# Side-chain replacements in a minibinder against BcsS

The target was cellulose biosynthesis protein BcsS from Sphingomonadaceae.

Target sequence: MRSPRCKAGPQGATAPARWPWHRRAATKQLGRCALLLTAHLFATPAAAQLGGSLTLSSQTRLRGQPISDHRPVAELEMVHDGDEGFYLGAAAALVATRDEGLKPLSFRPYAGFAKHLSDAATIDVGIVHNRYSGYSAINGGGSYTEAYVGIAGRHVSGRLYLSPAYFLRDAPTLYMELNGHLGLARNWTLVGHAGRLTFLKDRPDSYAGDATDWRLGLRRRLGRVDLDVAWTGQDGQHGAEGALVIALAFAL

Starting binder sequence: MKQKSKAYFLKEGVFYYVWIYIKDEDGKEKWIRFRMLADELEDFGVDADEVDNSNLFYDLDEVEIED

Structure prediction before any mutation:
Amino acid sequence: MRSPRCKAGPQGATAPARWPWHRRAATKQLGRCALLLTAHLFATPAAAQLGGSLTLSSQTRLRGQPISDHRPVAELEMVHDGDEGFYLGAAAALVATRDEGLKPLSFRPYAGFAKHLSDAATIDVGIVHNRYSGYSAINGGGSYTEAYVGIAGRHVSGRLYLSPAYFLRDAPTLYMELNGHLGLARNWTLVGHAGRLTFLKDRPDSYAGDATDWRLGLRRRLGRVDLDVAWTGQDGQHGAEGALVIALAFAL
Amino acid sequence: MKQKSKAYFLKEGVFYYVWIYIKDEDGKEKWIRFRMLADELEDFGVDADEVDNSNLFYDLDEVEIED
């Protein structure tokens, strides 16, 4: 038996209550899929999720500065998402050195809390610790911890990071960043980033100063894999030259 | 239990997150967060390319919450 409710478009039925048409036609198809997927998503409403990703990069940069001696890097990240916005994760990276094989490059544990604020805004707060091996060109290795707060909108997001000691005991910093994305074509996204590192106290003249970094790139999604090609660099007192970085990121 | 709801989708790295609004039996409102892969998002009925382009907000006619 054919149902009149399956005939979208024709003016066969004039009863408004039978045709909440501006919502039901699209939602009816989404409704069946949403019901099945919602049942899986809500089967354990307090369930935590564990996710992983692997990123292979032609090189790695920290806020525009090269940190892998322009050598390829593999990074594994794991994230545990808890109830209602808690998250806990870590990333670890290896560098393919010029003459010593694979060596550790970095370890970045973090924890935070995300919250949905309104129609198109999400906020998060967190803490991240960054540790770089002695192979990294920056500072000969070292670590720092940052607290952060961020907001994400429809196309643009920003974060503020505060460190009491950026690699050095008496070097507090504020790092501010903006990130953006815009679709150019099917599976192609333009991505951009700008950041500013500011030292909040006077430092010895031998230390690096304030710096601005940038990244502009294209991302192509191929199923669970992102291909990213980006121009990135840093302007500052001893800023790094811009470079092209290629990366593949795999969802595990 | 079934209810009308709202959803908010965003991409972070290779993952897609969905926030789903729910109201429990006591009337307490909360947003539940799930992580999805691109193919799971498309099984949910949301075009991953649209989320790649901008974060999306959806009104949902029906969401089922297990009792």
């Amino acid at each position: 038996m054919r149902s009149p409710r399956c005939k979208a478009g024709p003016q066969g039925a004039t009863a408004p209550a039978r045709w909440p048409w501006h919502r039901r036609a699209a939602t009816k198809q989404l409704g069946r899929c949403a019901l099945l997927l919602t049942a899986h998503l809500f089967a354990t409403p307090a369930a935590a999720q564990l996710g992983g990703s692997l990123t292979l990069s032609s090189q790695t940069r920290l806020r525009g500065q090269p940190i892998s001696d322009h050598r390829p890097v593999a990074e594994l990240e794991m994230v545990h998402d808890g109830d209602e916005g808690f998250y806990l994760g870590a990333a670890a990276a290896l560098v393919a050195t010029r003459d010593e094989g694979l060596k550790p490059l970095s370890f970045r544990p973090y924890a935070g809390f995300a919250k949905h604020l309104s129609d198109a805004a999400t906020i998060d707060v967190g803490i991240v610790h960054n540790r770089y091996s002695g192979y990294s060109a920056i500072n000969g290795g070292g670590s720092y911890t940052e607290a952060y707060v961020g907001i994400a909108g429809r196309h643009v997001s920003g974060r503020l990071y505060l460190s009491p000691a950026y690699f050095l005991r008496d070097a507090p910093t504020l790092y501010m960043e903006l990130n953006g994305h815009l679709g150019l074509a099917r599976n192609w996204t333009l991505v951009g980033h700008a950041g500013r590192l500011t030292f909040l106290k006077d430092r010895p003249d031998s230390y690096a100063g304030d710096a601005t970094d940038w990244r502009l790139g294209l991302r192509r999604r191929l199923g669970r894999v992102d291909l990213d090609v980006a121009w990135t660099g840093q302007d500052g007192q001893h800023g790094a030259e811009g470079a092209l970085v290629i990366a593949l990121a795999f969802a595990l | 239990m079934k209810q009308k709801s709202k959803a908010y989708f965003l991409k972070e790295g290779v993952f897609y997150y969905v926030w789903i609004y729910i109201k429990d039996e006591d009337g307490k409102e909360k947003w539940i967060r799930f992580r999805m892969l691109a193919d799971e998002l498309e099984d949910f009925g949301v075009d991953a390319d649209e989320v790649d382009n901008s974060n999306l907000f959806y009104d949902l006619d029906e969401v089922e919450i297990e009792d």

All structures, and all judgments of whether binding rose, fell or held, were computed rather than measured.

## 1. Asp49Pro

Binder Asp49, in helix 2, formed salt bridges with target Arg186 and Arg221. Predicted binding by the variant resembled that of the starting design, which remained the running best. Proline still contacted both arginines, and binder Asn53 gained a hydrogen bond, suggesting that this charge was dispensable.

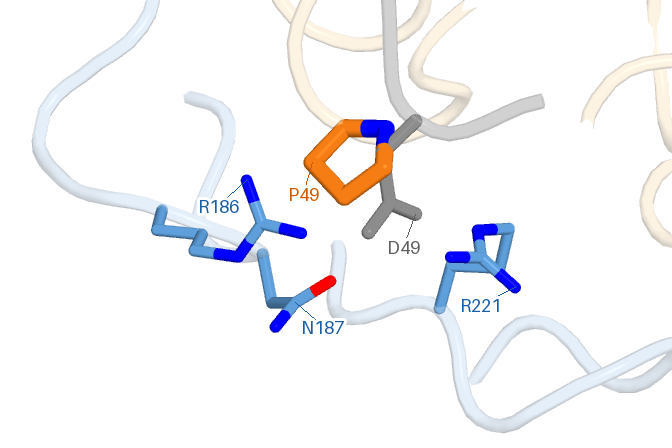
Asp49Pro with target Arg186, Asn187 and Arg221 (old side chain gray, new orange, target blue). The close-ups each come from a single predicted structure, whose polar contacts are dashed; the description keeps to bonds found in a majority of the models.

## 2. Tyr17Ile

Binder Tyr17, in strand 2, hydrogen-bonded to target Asp81. The replacement was predicted to be affinity-enhancing, and this design became the running best. Isoleucine made no persistent contact, but binder Trp19 reached target Thr122, and binder Arg35 settled against target Val79 and Asp81. Removing the ring may have let these neighbors fit better.

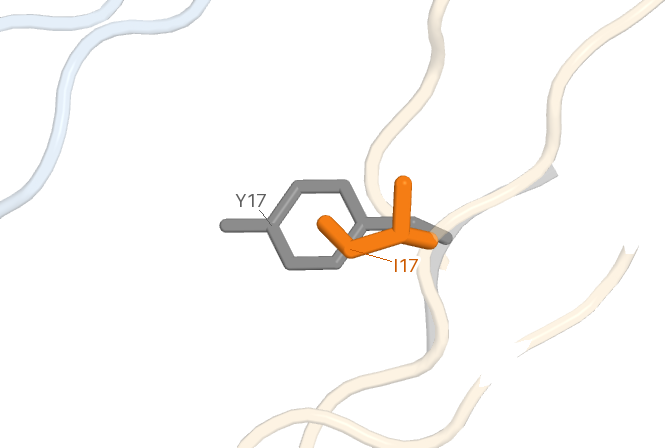
Tyr17Ile, with no target residue near enough to draw.

## 3. Arg35Glu, Asp39His, Phe44His, Asn55Tyr

Binder Arg35 and Asp39 formed salt bridges with target Asp81 and Arg224, respectively. Binder Asn55 hydrogen-bonded to the target's Gly153–Arg154 backbone, while Phe44 had no lasting partner. Modelled affinity worsened sharply, and the design was dropped. No reliable complex emerged. Placing glutamate beside target Asp81 was one plausible cause among several.

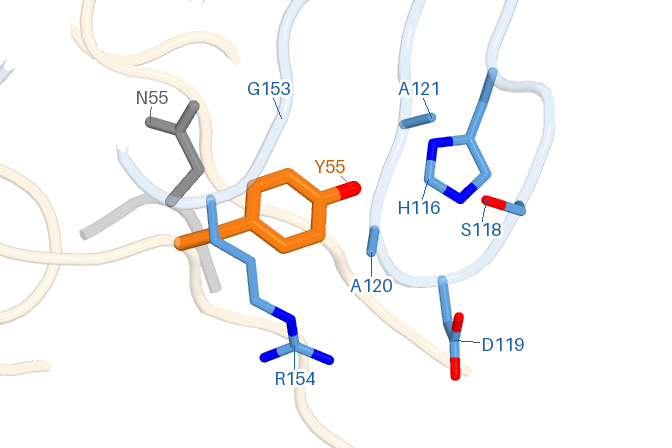
Asn55Tyr with target Asp119, Gly153 and Arg154.

## 4. Lys11Gln, Phe34Leu, Arg35Ala, Glu42Pro

Binder Lys11, Arg35 and Glu42 paired with target Asp226, Asp81 and Arg221, respectively, whereas Phe34 was unengaged. Predicted binding trailed far behind that of the running best, which was retained. The binder could not be placed reliably, perhaps because the charge pairs were removed or proline disturbed helix 1.

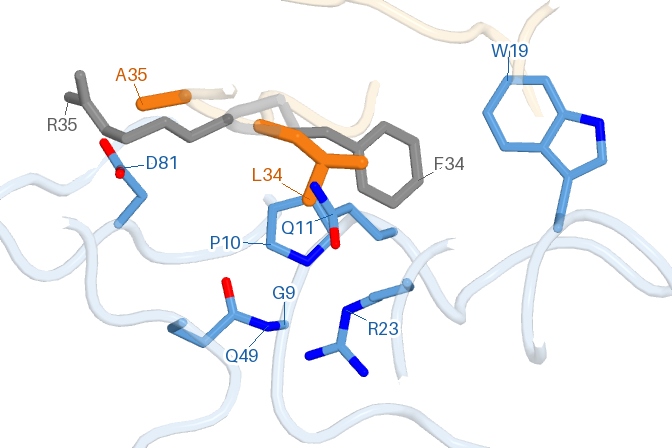
Arg35Ala and Phe34Leu with target Gln49 and Asp81.

## 5. Phe15Met, Arg33Lys, Asp49Pro, Phe57Trp

Binder Phe15 covered target Gly51 and Gly52, and Phe57 touched target Asp119. Binder Arg33 paired with target Asp81, and Asp49 with target Arg186 and Arg221. The set was predicted to be strongly affinity-reducing and was discarded. No dependable binding mode was found. Since Asp49Pro alone had been tolerated, the other replacements were likelier causes.

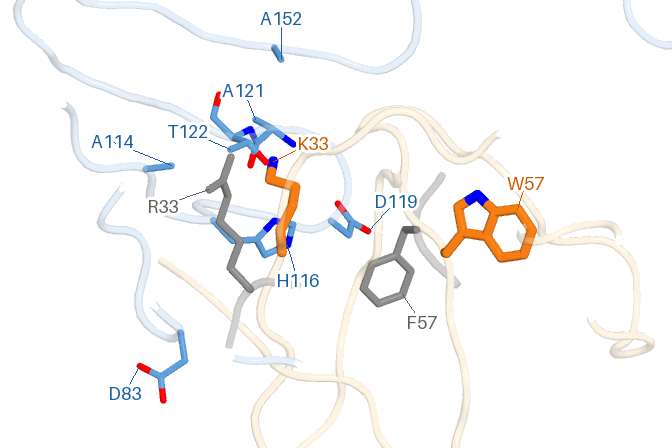
Arg33Lys and Phe57Trp with target Asp83, Ala114, His116 and Asp119.

## 6. Phe34Lys, Ser54Glu

Binder Phe34, in strand 3, lacked a stable partner, and loop residue Ser54 only grazed target Arg154, His155 and His181. Computed affinity improved, making this the running best. Lys34 formed a salt bridge with target Asp83, while Glu54 paired with target Arg23 and hydrogen-bonded to His155. Complementary charge probably helped, although neither replacement was tested alone.

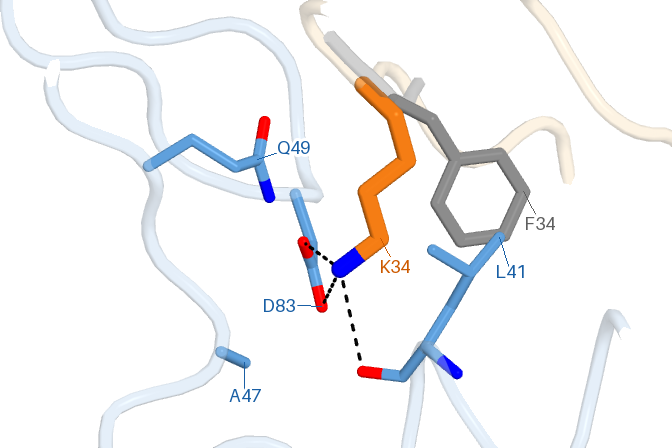
Phe34Lys with target Leu41, Gln49 and Asp83.

## 7. Glu66Asp

Binder Glu66, near the C-terminus, brushed target Arg2 and Leu35. Predicted binding resembled that of the running best, which was kept. The shorter aspartate had no regular partner, suggesting that those glancing contacts mattered little.

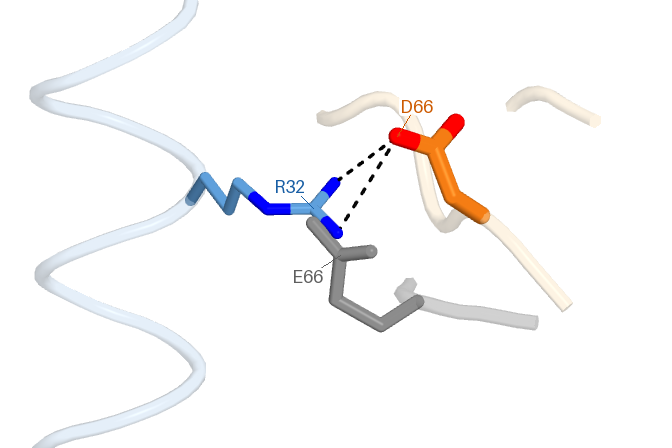
Glu66Asp with target Arg32.

## 8. Leu10Glu, Leu37Phe

Binder Leu10, in strand 1, made no persistent contact, and loop residue Leu37 grazed target Ala251. The pair was predicted to be affinity-reducing and was not adopted. Glu10 hydrogen-bonded to target Thr122, and Phe37 lay against target Arg224, Ala251 and Leu252. However, binder Ala38 and Glu42 lost their hold on target Arg221, which may have outweighed those gains.

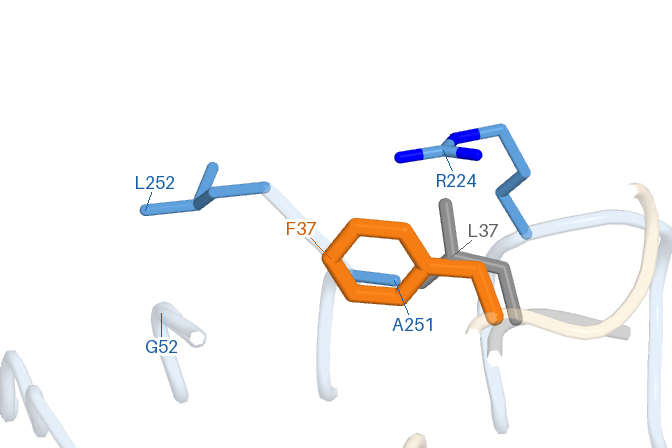
Leu37Phe with target Arg224, Ala251 and Leu252.

## 9. Leu10Glu, Leu37Phe, Glu40Gln, Phe57Tyr

The preceding pair was combined with replacements of binder Glu40, which had no stable partner, and Phe57, which touched target Asp119 from strand 4. Modelled affinity improved, and all four were carried into the new running best. Glu10 and Phe37 met the same partners as in design 8, and Gln40 remained unengaged. Tyr57 hydrogen-bonded to target His116 and the Ala120 backbone. Its hydroxyl plausibly made the difference, though a contribution from Gln40 could not be excluded.

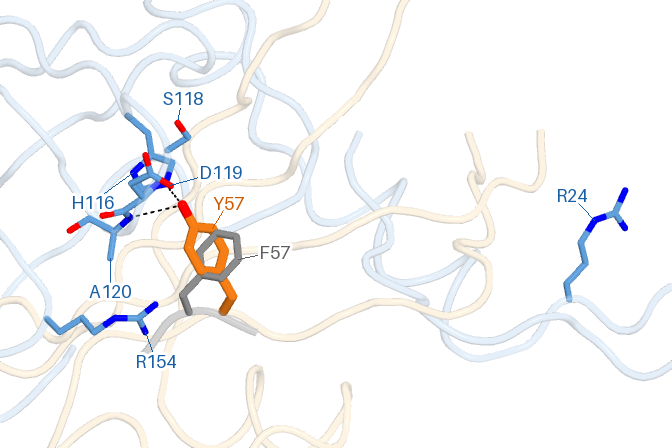
Phe57Tyr with target His116, Asp119 and Ala120.

## 10. Asn55Leu

Binder Asn55 hydrogen-bonded from its loop to the backbone of target Gly153 and Arg154. Predicted binding fell far below that of the running best, which stood. Leucine kept neither bond, and binder Asp52, Asn53 and Tyr57 also lost hydrogen bonds. The asparagine amide, which leucine lacks, apparently anchored this whole segment.

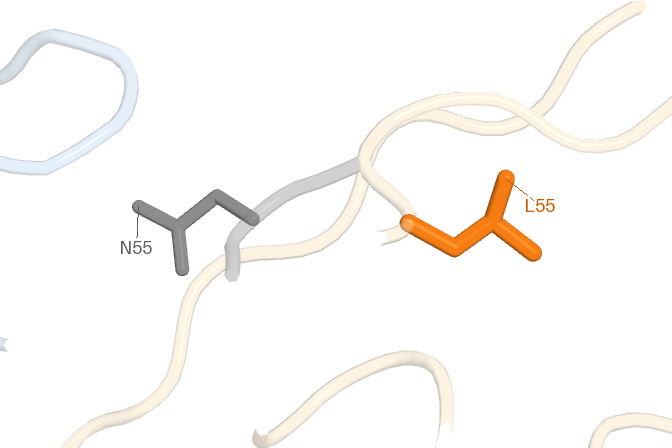
Asn55Leu, with no target residue within drawing range.

## 11. Glu10Thr, Tyr57Thr

Binder Glu10 hydrogen-bonded to target Thr122, and Tyr57 to target His116 and Ala120. The replacements were predicted to be affinity-reducing and were rejected. Thr10 lost contact, and Thr57 touched only target Asp119. Threonine offers a hydroxyl but was probably too short to reach the former partners.

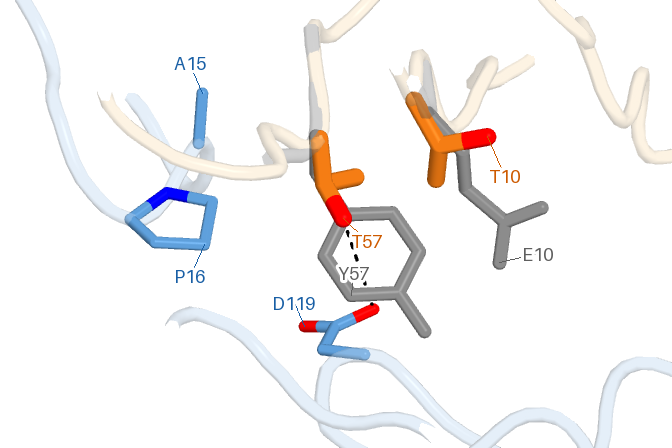
Tyr57Thr and Glu10Thr with target Ala15, Pro16 and Asp119.

## 12. Lys34Arg, Phe37Leu, Phe44Ile, Ala48Met

Binder Lys34 paired with target Asp83, and Phe37 rested against target Arg224, Ala251 and Leu252. Binder Phe44 touched target Cys6, and Ala48 grazed target Arg221. Computed affinity worsened greatly, leaving the running best unchanged. Arg34 preserved the salt bridge, but Leu37 reached only target Ala251, and Ile44 and Met48 made marginal contacts. Binder Lys11 also separated from target Asp226, so a wider loosening may have been responsible.

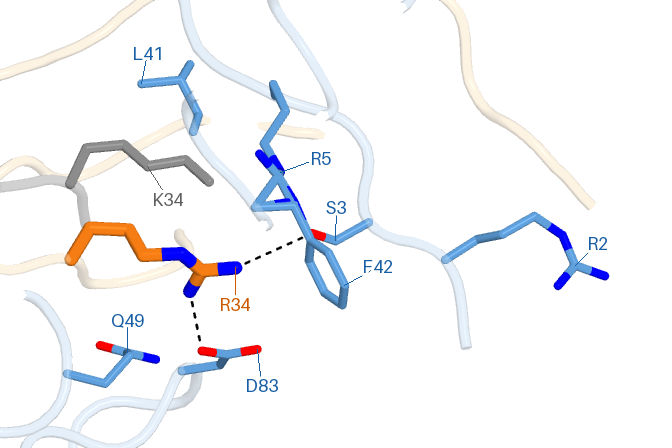
Lys34Arg with target Gln49 and Asp83.

## 13. Asp52Asn

Binder Asp52, in helix 2, formed a salt bridge with target Arg221 and a hydrogen bond from its backbone to target Arg219. Predicted binding trailed that of the running best, so aspartate stayed. Asparagine merely skimmed those arginines, and binder Tyr16 lost its hydrogen bond to target Arg221. Because the side chains are similar in size, the negative charge appeared to be what mattered.

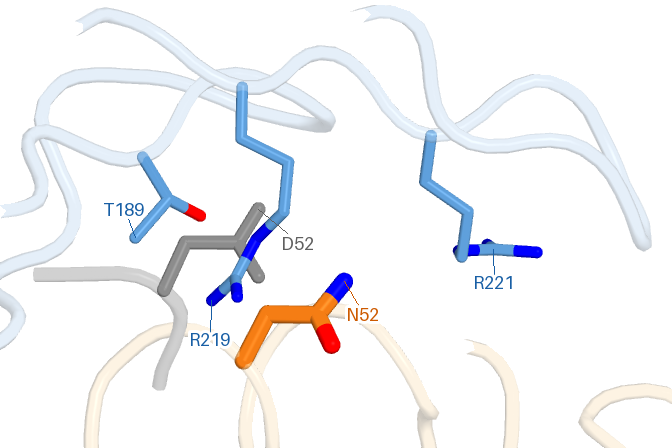
Asp52Asn with target Thr189, Arg219 and Arg221.

## 14. Phe37Lys, Tyr57Phe, Glu62Gln, Glu66Asp

Binder Phe37 contacted target Arg224, Ala251 and Leu252, and Tyr57 bonded to target His116 and Ala120. Binder Glu66 now paired with target Arg5, while Glu62 was unengaged. The combination was predicted to be affinity-reducing and was set aside. Lys37 brought positive charge near target Arg224, Phe57 lacked the tyrosine's hydrogen bonds, and neither Gln62 nor Asp66 held a partner. Repulsion and the missing hydroxyl were both plausible causes.

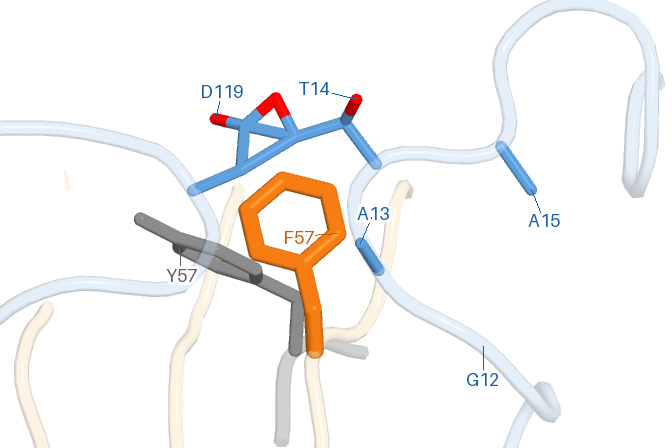
Tyr57Phe with target Thr14, Ala15 and Asp119.

## 15. Glu42Lys, Asn53Tyr, Glu54Pro, Glu64Ser

Binder Asn53 hydrogen-bonded to target His155 and Thr189, and Glu54 lay against target Arg154 and His155. Binder Glu42 and Glu64 only brushed target Arg221 and Arg5, respectively. Modelled affinity worsened markedly, and the design was abandoned. None of the new residues held a contact, and binder Asp52 and Asn55 lost bonds too. A bulky ring followed by proline may have distorted this segment.

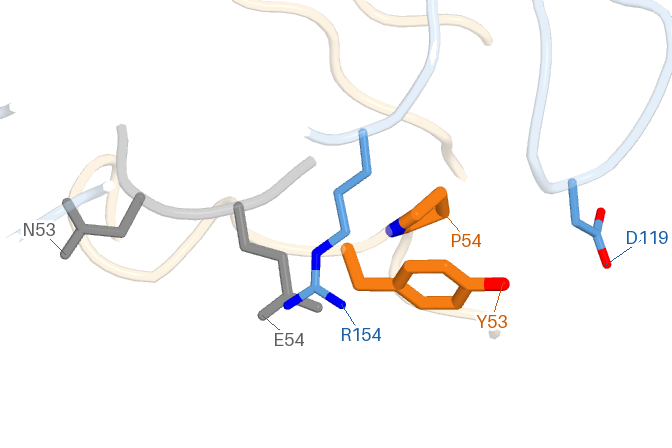
Asn53Tyr and Glu54Pro with target Asp119 and Arg154.

## 16. Ile20Leu, Asp39Glu, Glu54Tyr, Asp67Glu

Binder Ile20 had no lasting partner, and Asp39 paired with target Arg224. Binder Glu54 contacted target Arg154 and His155, and Asp67 touched target Met1. Predicted binding trailed that of the running best, which was retained. Leu20 reached target Leu41 and Phe42, Glu39 and Tyr54 kept their partners, and Glu67 disengaged. Binder Tyr57 lost its hydrogen bonds, a possible cause that could not be traced to any one replacement.

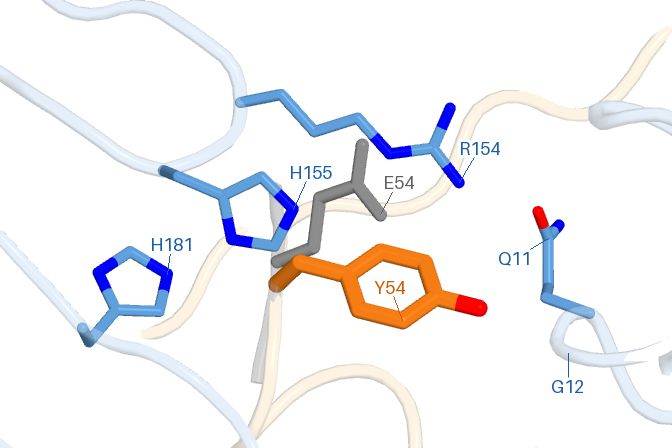
Glu54Tyr with target Arg154, His155 and His181.

## Final design and target preferences

Design 9 was the best overall, with a confidently modelled interface and far better predicted binding than the starting design. It carried Leu10Glu, Tyr17Ile, Phe34Lys, Leu37Phe, Glu40Gln, Ser54Glu and Phe57Tyr.

Final binder sequence: MKQKSKAYFEKEGVFYIVWIYIKDEDGKEKWIRKRMFADQLEDFGVDADEVDNENLYYDLDEVEIED

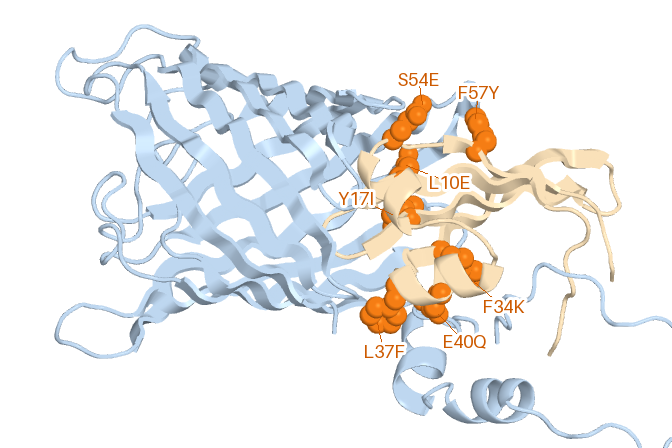
The final complex, with the target pale blue, the binder pale orange and the replaced side chains as orange spheres.

Among single replacements, the predictions favored Asn55 against the target's Gly153–Arg154 backbone, an acidic Asp52 beside target Arg221, and isoleucine over tyrosine at binder position 17. Binder positions 49 and 66 tolerated the changes tried.

Less directly, they favored Tyr57 reaching target His116 and Ala120, and basic binder residues at 11, 33, 34 and 35 facing target Asp226, Asp81 and Asp83. The preferred model also placed binder Asp39 and Phe37 beside target Arg224, binder Val14 and Phe15 against the target's terminal and Gly51–Gly52 strands, and binder Trp19 against target His116.

The predictions argued against leucine at binder position 55 and asparagine at 52. On the weaker evidence of combined replacements, they also disfavored removing the Tyr57 or Arg35 contacts, placing lysine near target Arg224, and introducing tyrosine and proline at binder positions 53 and 54.